# An antibody Fv against Sm D3

The target is small nuclear ribonucleoprotein Sm D3 from the yeast family Pichiaceae, one of the ring-forming Sm proteins of the spliceosome.

Target sequence: MGISVPIKLLNEAQGHIISLELNNGISYRGKLIEAEDNMNVQLKDVVVIGKDGSTQKASQVYIRGSQIQFFSLPEILVHAPMFETSKGQVSKKN

The site combines the target's N-terminal segment, a strand and the helical stretch that follows it. The binder is an antibody Fv.

Starting sequences: VH: EVQLVQSGAEVKKPGASVKVSCKASGYTFTESVLHWVRQAPGQGLEWIGGILIIRDATKYRRKFQGRVTMTADTSTSTVYMELSSLRSEDTAVYYCTRLAPGVEGGGSAYWGQGTLVTVSS VL: DVQVTQSPSSLSASVGDRVTITCRSSQSLQNEYGLNLLSWYLHKPGKAPQLLIYGASNRASGVPDRFSGSGSGTDFTLTISSLQPEDFATYYCLQQSKAPVTFGQGTKVEIK

Structure prediction before any mutation:
């Protein structure tokens, strides 16, 4: 079994640059615009990296969750909650 | 590739302060949390605190609150830990670390080489 | 503060033995994303700790299949299915779900 990513965390990654790798070994890096509950995603300003390391650019890509082997999300999103104080809730600065 | 390189060993007298540096390379410094962990002789691992670098937000273990300060310098990709009012029980190896990832694909854990701080009269 | 308590504190075992180490947390480690940020480290004197398991059950890159982690919430287990000579070390569980980050007291695995 490849990837296990909570949908909540993927949704928090909207607006961030993420990477993902498909089951066929092709990788995508771009800004996450939208994530659906079934893990389909829309990326913007995308670099597509072939299995041979070649690169291509795309302005937008829609990728089905069933084709995705794993996501590489900003790990900072996983760890940021522990820096919240009991007085102050996480502000909506981002 | 990813490296955390710490400053060298220190010998201090009780009551003094020590400042240990940790220079990060091989990844985007501002997208991380760095932690400080120590191990005193014959003891287990003890968390001192951590810094969420992009927000400059710190958390410290309560026993160190008031004596520890962690700072980051993004221009040099370096985190500092300053521990004041040193006592003999502060003798330990101090590690900076990027602890375990939360999810698959989140990278790995990385540790500095450790810095021995010895507190003796 | 979240306390994590390992059991046993030490054990003696032979090469080939199955070893089980438990880590119990005083509070649920499940965070707002449903993740249990509980990890296991192997530590030998003079070396930095080595990550074995993260997120309760995920094996870190390069870690042999004999290491597995399980559990959720408050009860977690590290299993070594067939102990090898290089596995004699001290093992720590560590939670990163809530500040302060806390380590278990360690489990020393010694050769019998």
């Amino acid at each position: 079994m490849g990837i296990s990513v909570p949908i909540k965390l993927l949704n928090e990654a909207q607006g961030h640059i993420i990477s993902l790798e498909l089951n066929n070994g092709i990788s995508y890096r771009g800004k996450l615009i939208e994530a659906e509950d079934n893990m389909n995603v829309q990326l913007k300003d995308v670099v597509v990296i072939g299995k041979d390391g070649s690169t291509q650019k795309a302005s937008q890509v829609y990728i089905r969750g069933s084709q995705i082997q794993f996501f590489s999300l900003p790990e900072i999103l996983v760890h940021a909650p522990m820096f919240e104080t009991s007085k102050g809730q996480v502000s909506k600065k981002n | 590739e990813v490296q955390l390189v710490q400053s060298g060993a220190e010998v201090k007298k009780p009551g003094a302060s020590v400042k240990v540096s940790c220079k990060a390379s091989g990844y985007t410094f501002t997208e991380s949390v760095l932690h400080w962990v120590r191990q005193a002789p014959g003891q287990g691992l003890e968390w001192i605190g951590g810094i969420l670098i992009i927000r400059d937000a710190t958390k410290y273990r309560r026993k160190f609150q008031g004596r520890v300060t962690m700072t980051a310098d993004t221009s040099t990709s370096t985190v500092y830990m300053e521990l004041s009012s040193l006592r003999s029980e502060d003798t330990a190896v101090y590690y900076c670390t990027r602890l375990a990832p939360g999810v698959e694909g989140g990278g790995s854990a990385y540790w500095g080489q450790g810095t021995l701080v010895t507190v003796s009269s | 503060d979240v306390q994590v308590t390992q059991s046993p504190s030490s054990l003696s075992a032979s090469v080939g033995d199955r070893v089980t180490i438990t880590c119990r947390s005083s509070q649920s480690l499940q965070n707002e994303y449903g993740l249990n940020l509980l990890s296991w480290y192997l530590h030998k004197p003079g070396k930095a700790p080595q990550l074995l398991i993260y997120g309760a059950s995920n094996r870190a890159s390069g870690v042999p299949d004999r290491f597995s982690g399980s559990g959720s919430g408050t009860d977690f287990t590290l299993t070594i299915s067939s102990l090898q000579p290089e596995d004699f070390a001290t093992y720590y569980c560590l939670q990163q779900s809530k500040a302060p980050v806390t380590f278990g007291q360690g489990t020393k695995v010694e050769i019998k």

Binder residues carry H: for the heavy chain or L: for the light chain, and unprefixed residues belong to the target. Numbering is sequential along each chain. All structures and outcomes here are computed rather than measured, so real binding may differ. Each mutant is compared with the parent sequence, meaning the best design up to that point.

## CDR-H2, CDR-L1 and the target's helices

H:Gly50, in CDR-H2, only grazes Phe83. Is the H:G50Y mutant predicted to bind less well than the parent sequence?

Yes, less well. The mutant cannot be placed reliably on the target, so its contacts are unknown. A tyrosine ring may be too large for a spot where neighbouring binder residues already enclose Met82 and Phe83.

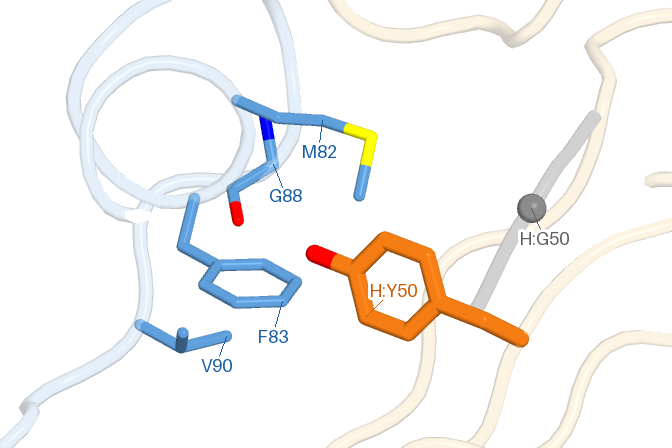
H:G50Y is shown near Met82, Phe83 and Val90, with the old residue in gray, the new one in orange and target residues in blue. Each close-up shows one of several predicted models, with close polar atoms joined by dashes; the discussion ignores those that don't recur across predictions.

H:Gly102 makes a backbone hydrogen bond to Glu75, and L:Leu35 rests on Pro6. L:Tyr33 lies against Lys8, Leu9 and Glu12 and hydrogen-bonds to the Leu77 backbone. What do H:G102H, L:Y33V and L:L35V together do to binding?

They impair predicted binding, and no dependable arrangement of the complex emerges. The valines may be too short to reach the target's N-terminal segment, though the histidine could also be responsible.

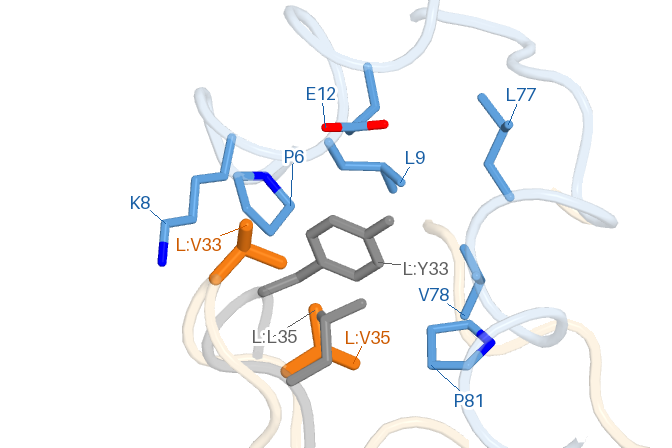
L:Y33V and L:L35V are overlaid on the parent's pose beside Pro6, Lys8, Leu9, Glu12 and Leu77.

H:Arg55 brushes Ala80 and Val90, H:Pro101 lightly touches Glu75 and His79, and L:Tyr33 spans the N-terminal helix and Leu77. How does predicted affinity change with H:R55L, H:P101H and L:Y33E?

It falls sharply, and the binder's position becomes uncertain. Replacing an aromatic ring with a carboxylate near Glu12 could both remove packing and add repulsion, but the three substitutions cannot be judged separately.

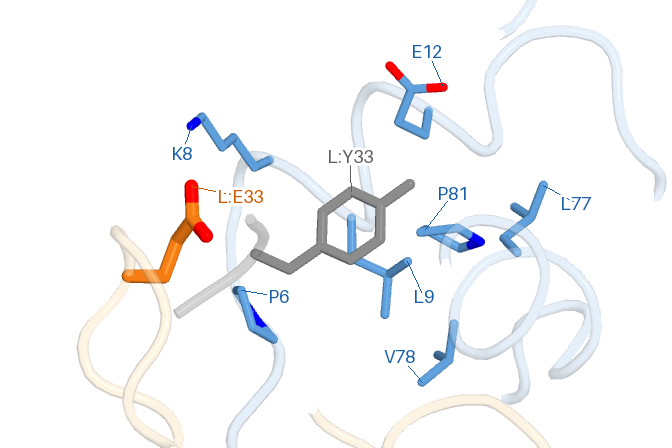
L:Y33E is overlaid on the parent's pose near Lys8, Leu9, Glu12 and Leu77.

## CDR-H3 and the stretch from Phe70 to His79

H:Gly102 meets Glu75 through its backbone. Does H:G102P bring about stronger predicted binding than that of the parent sequence?

No, the two are predicted to bind about equally, and the parent stays. Proline packs against Glu75 and Val78, H:Arg98 gains a salt bridge to Glu75, and L:Tyr33 moves its hydrogen bond from Leu77 to Glu12. Meanwhile, H:Val103 loses its backbone bond to Glu75 and L:Glu32 leaves Pro81. These gains and losses seem to cancel.

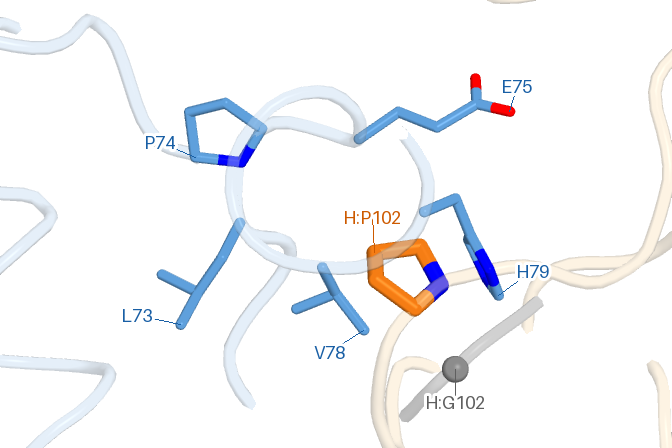
H:G102P is shown with Leu73, Pro74, Glu75, Val78 and His79.

H:Glu31 just reaches Ile76, the H:Gly105 backbone hydrogen-bonds to Ser72, and L:Tyr33 covers Lys8, Leu9 and Glu12. Is binding lost with H:E31F, H:G105E and L:Y33N?

Yes, predicted binding declines, with no trustworthy model of the new contacts. Asparagine can form hydrogen bonds but lacks tyrosine's broad packing surface. That is one possible cause, and either heavy-chain substitution could be another.

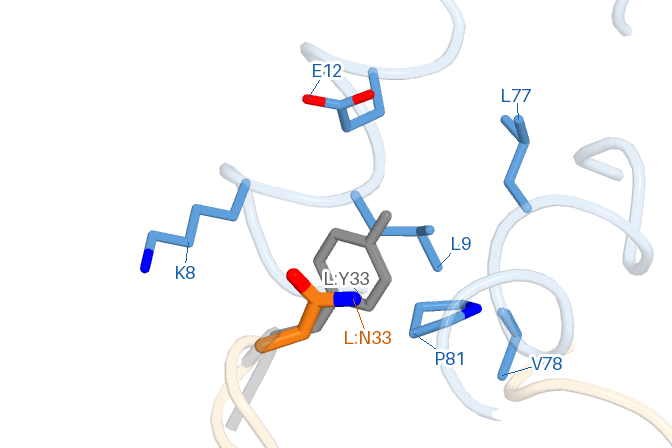
L:Y33N is overlaid on the parent's pose beside Lys8, Leu9, Glu12 and Leu77.

H:Pro101 skims Glu75 and His79, while the backbones of H:Val103 and H:Gly105 hydrogen-bond to Glu75 and Ser72, respectively. If a mutant with H:P101N, H:V103T and H:G105P were built, would it bind better than the parent sequence?

Most likely yes, according to the prediction, and all three substitutions are carried forward. H:Asn101 rests against Glu75, and H:Pro105 against Phe70 and Ser72. H:Thr103 hydrogen-bonds to the Leu73 backbone through both its own backbone and its hydroxyl, and packs with Leu73, Pro74 and Val78.

Glu75 also gains a salt bridge with H:Arg98 and a bond to the H:Val33 backbone, while H:Gly102 switches its backbone bond to His79. Packing is lost between H:Ala57 and Phe83 and between L:Glu32 and Pro81. Threonine keeps valine's branched shape while adding a partner for exposed backbone, and proline may steady the loop, but the credit belongs to the set.

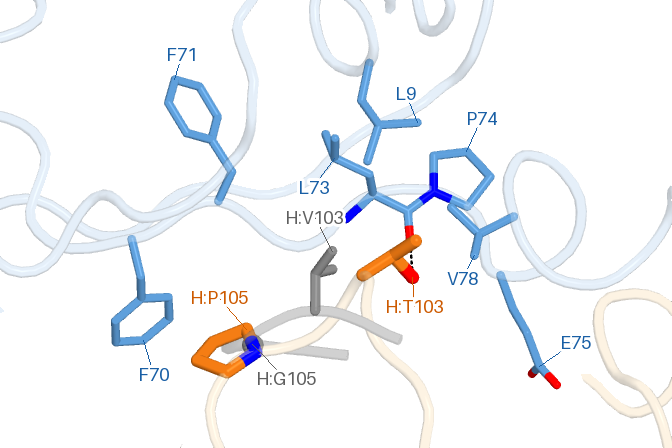
H:V103T and H:G105P are shown with Phe70, Phe71, Leu73, Pro74, Glu75 and Val78.

## CDR-H2 and CDR-H1

H:Ile51 makes only marginal contact with Phe83. Is the H:I51P mutant expected to bind less well than the parent sequence?

Yes, far less well. Proline does pack against Phe83, as does H:Ala57, and H:Ile54 reaches Ile76. However, the binder shifts, separating H:Val33 from Phe83, H:Trp47 from Met82 and H:Leu52 from Ala80. Proline lacks an amide hydrogen and restricts the backbone, so it may distort the strand supporting this hydrophobic patch.

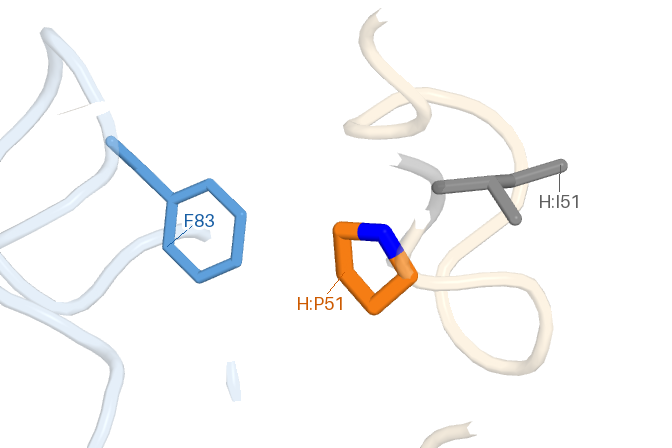
H:I51P is shown beside Phe83.

H:Ser32 grazes Glu75, while H:Ile51 and H:Ala57 sit at the edge of Phe83. What do H:S32Y, H:I51V and H:A57Y do to binding?

They greatly impair predicted binding. The modelled complex is too uncertain for contacts to explain why. Two added rings might crowd the interface, or the smaller valine might loosen the support beneath CDR-H2.

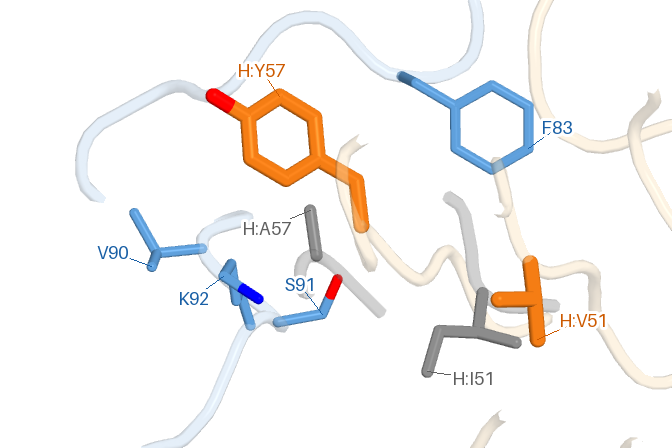
H:A57Y and H:I51V are shown with Phe83, Val90, Ser91 and Lys92.

H:Thr28, in CDR-H1, has no consistent contact with the target. How does predicted affinity respond to H:T28N?

It rises, and this mutant becomes the parent sequence. Asparagine makes no lasting contact either. Elsewhere, H:Thr103 gains packing with Glu75 and H:Glu104 a hydrogen bond to Ser72, while L:Gln96 leaves His79. The effect appears indirect, and local contacts do not explain it.

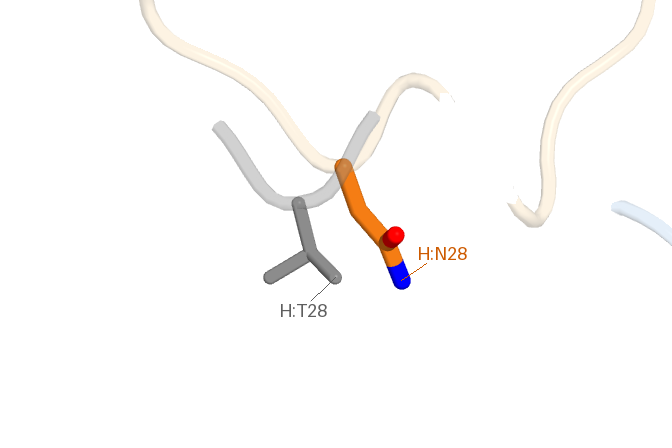
H:T28N is shown with no target residue close enough to be drawn.

## The target's strand and N terminus

H:Pro105 sits against Phe70, Phe71 and Ser72. Does H:P105T bring about stronger binding than that of the parent sequence?

No, predicted binding weakens greatly. Threonine packs with Val5, Phe70 and Phe71 and hydrogen-bonds to the Phe71 backbone, and L:Tyr33 regains its bond to Leu77, among other gains. Yet H:His35 leaves Met82, H:Gly102 loses its bond to His79, and H:Thr103 comes off Glu75. Proline's ring may hold CDR-H3 in a shape that serves the wider interface better than these local bonds do.

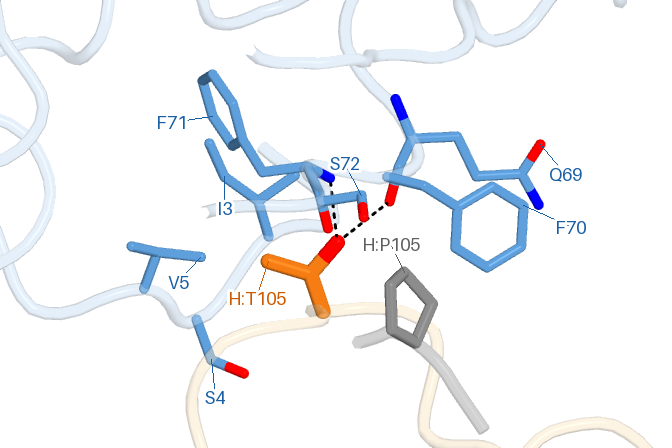
H:P105T is shown with Val5, Phe70, Phe71 and Ser72.

L:Asn58, in CDR-L2, leans on Ile3. Is binding lost with L:N58R?

No, predicted binding is roughly preserved, and the parent sequence is kept. Arginine exchanges the Ile3 contact for a hydrogen bond to the Ser4 backbone. This looks like an even trade at the rim of the site.

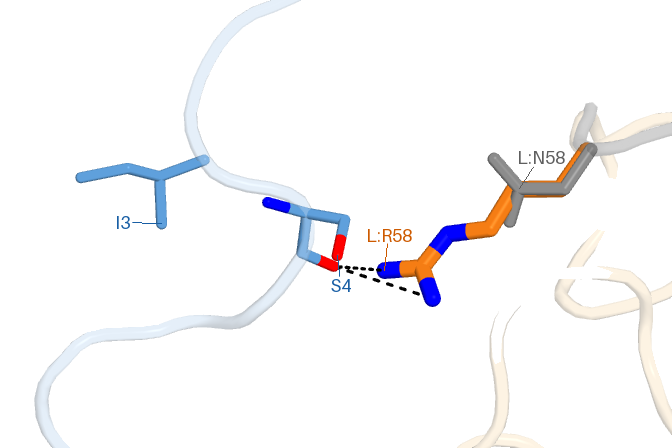
L:N58R is shown beside Ile3 and Ser4.

## Around Glu75, Val78 and His79

H:Ser32 lies just within reach of Glu75. If the H:S32R mutant were built, would it bind better than the parent sequence?

Probably not, as it is predicted to fall far short. The new arginine packs against Glu75 and forms a salt bridge with it, but H:Arg98 loses its own. The binder shifts, gaining contacts that include a salt bridge from H:Glu31 to Arg29, while H:His35 leaves Met82 and H:Leu52 leaves Ala80. The long side chain seems to compete for a carboxylate that already has a partner, at the expense of hydrophobic packing.

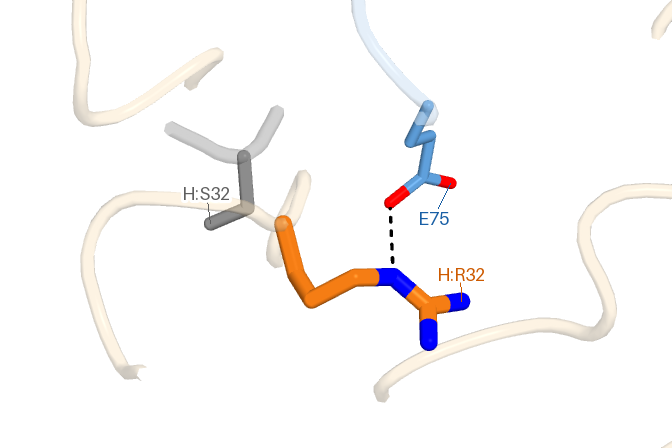
H:S32R is shown beside Glu75.

H:Glu31 brushes Glu75 and Ile76, H:Arg98 forms a salt bridge with Glu75, and L:Tyr33 lies on Lys8, Leu9 and Glu12. Is the mutant with H:E31H, H:R98K and L:Y33L predicted to bind less well than the parent sequence?

Yes, far less well, and it finds no convincing position on the target. Lysine keeps the charge but lacks arginine's flat hydrogen-bonding group, while leucine is hydrophobic but has neither ring nor hydroxyl. Either difference could matter, as could the histidine.

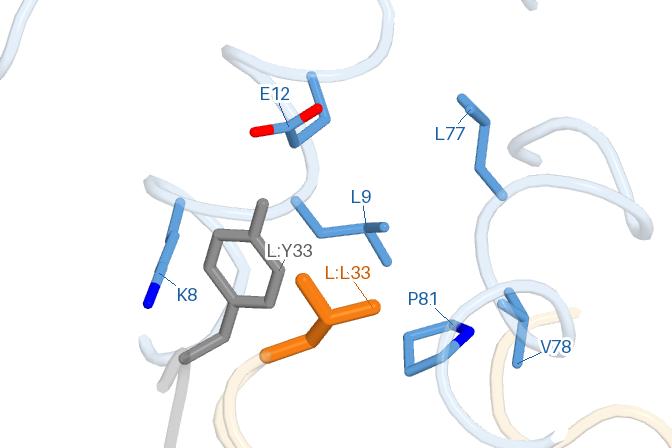
L:Y33L is shown with Lys8, Leu9, Glu12, Leu77 and Val78.

H:Arg98 pairs its positive charge with Glu75. What does H:R98N alone do to binding?

It severely impairs predicted binding and leaves the complex poorly defined. Short, neutral asparagine cannot form a salt bridge, which probably contributes to the loss. The lysine-containing mutant also fares badly, so arginine's reach and shape may matter alongside its charge, although that mutant has other substitutions.

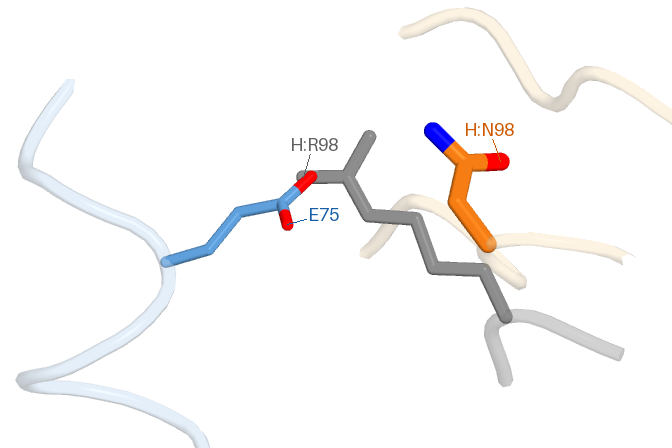
H:R98N is shown with Glu75.

H:Gly102 now hydrogen-bonds to His79 through its backbone. What change in predicted affinity results from H:G102V?

Predicted affinity rises, and the substitution is kept. Valine retains the His79 bond and adds packing against Val78, which also gains L:Tyr33 as a neighbour in place of L:Leu35. Proline at this position reaches Val78 too, without benefit, but in the earlier loop. The advantage may therefore depend on combining hydrophobic contact with the backbone bond to His79.

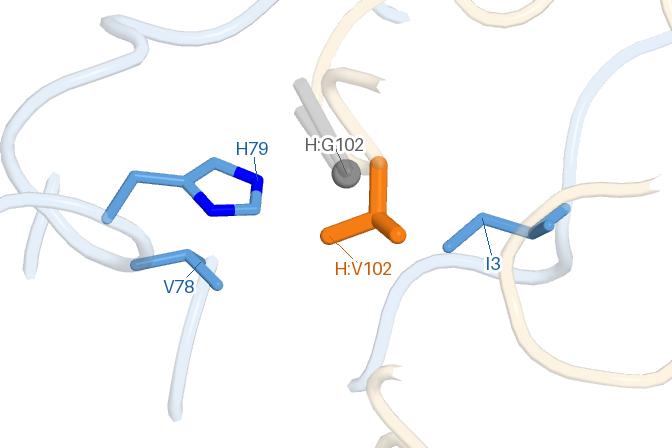
H:G102V is shown with Ile3, Val78 and His79.

## The whole interface

The best design overall carries H:T28N, H:P101N, H:G102V, H:V103T and H:G105P. It is predicted to bind far better than the starting design, with moderate confidence in the modelled interface.

Final sequences: VH: EVQLVQSGAEVKKPGASVKVSCKASGYNFTESVLHWVRQAPGQGLEWIGGILIIRDATKYRRKFQGRVTMTADTSTSTVYMELSSLRSEDTAVYYCTRLANVTEPGGSAYWGQGTLVTVSS VL: DVQVTQSPSSLSASVGDRVTITCRSSQSLQNEYGLNLLSWYLHKPGKAPQLLIYGASNRASGVPDRFSGSGSGTDFTLTISSLQPEDFATYYCLQQSKAPVTFGQGTKVEIK

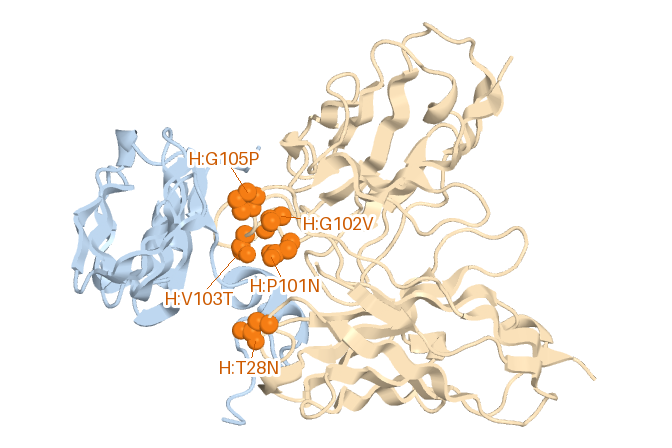
The final complex is shown with the target in pale blue, the binder in pale orange and side chains that differ from the start as orange spheres.

The predictions favour a CDR-H3 that follows the target from Phe70 to His79. That means arginine at H:98 for Glu75, a compact hydrophobic side chain at H:102 for Val78, and proline at H:105 against the strand. Asparagine at H:101 and a hydroxyl at H:103 for the Leu73 backbone are supported only as part of a group. Asparagine at H:28 is favoured for reasons that remain unclear.

On either side, the models favour keeping the existing packing. H:His35, H:Trp47, L:Ala99 and L:Val101 surround Met82, while H:Val33, H:Leu52 and H:Lys59 meet Phe83. Tyrosine is the safest choice at L:33, against the N-terminal helix, although every replacement comes with other substitutions. L:58 accepts either asparagine or arginine.

The predictions argue against bulky side chains at H:32 or H:50, proline at H:51, and a second arginine competing for Glu75. They also disfavour gaining a local hydrogen bond or salt bridge while the packing around Met82 loosens.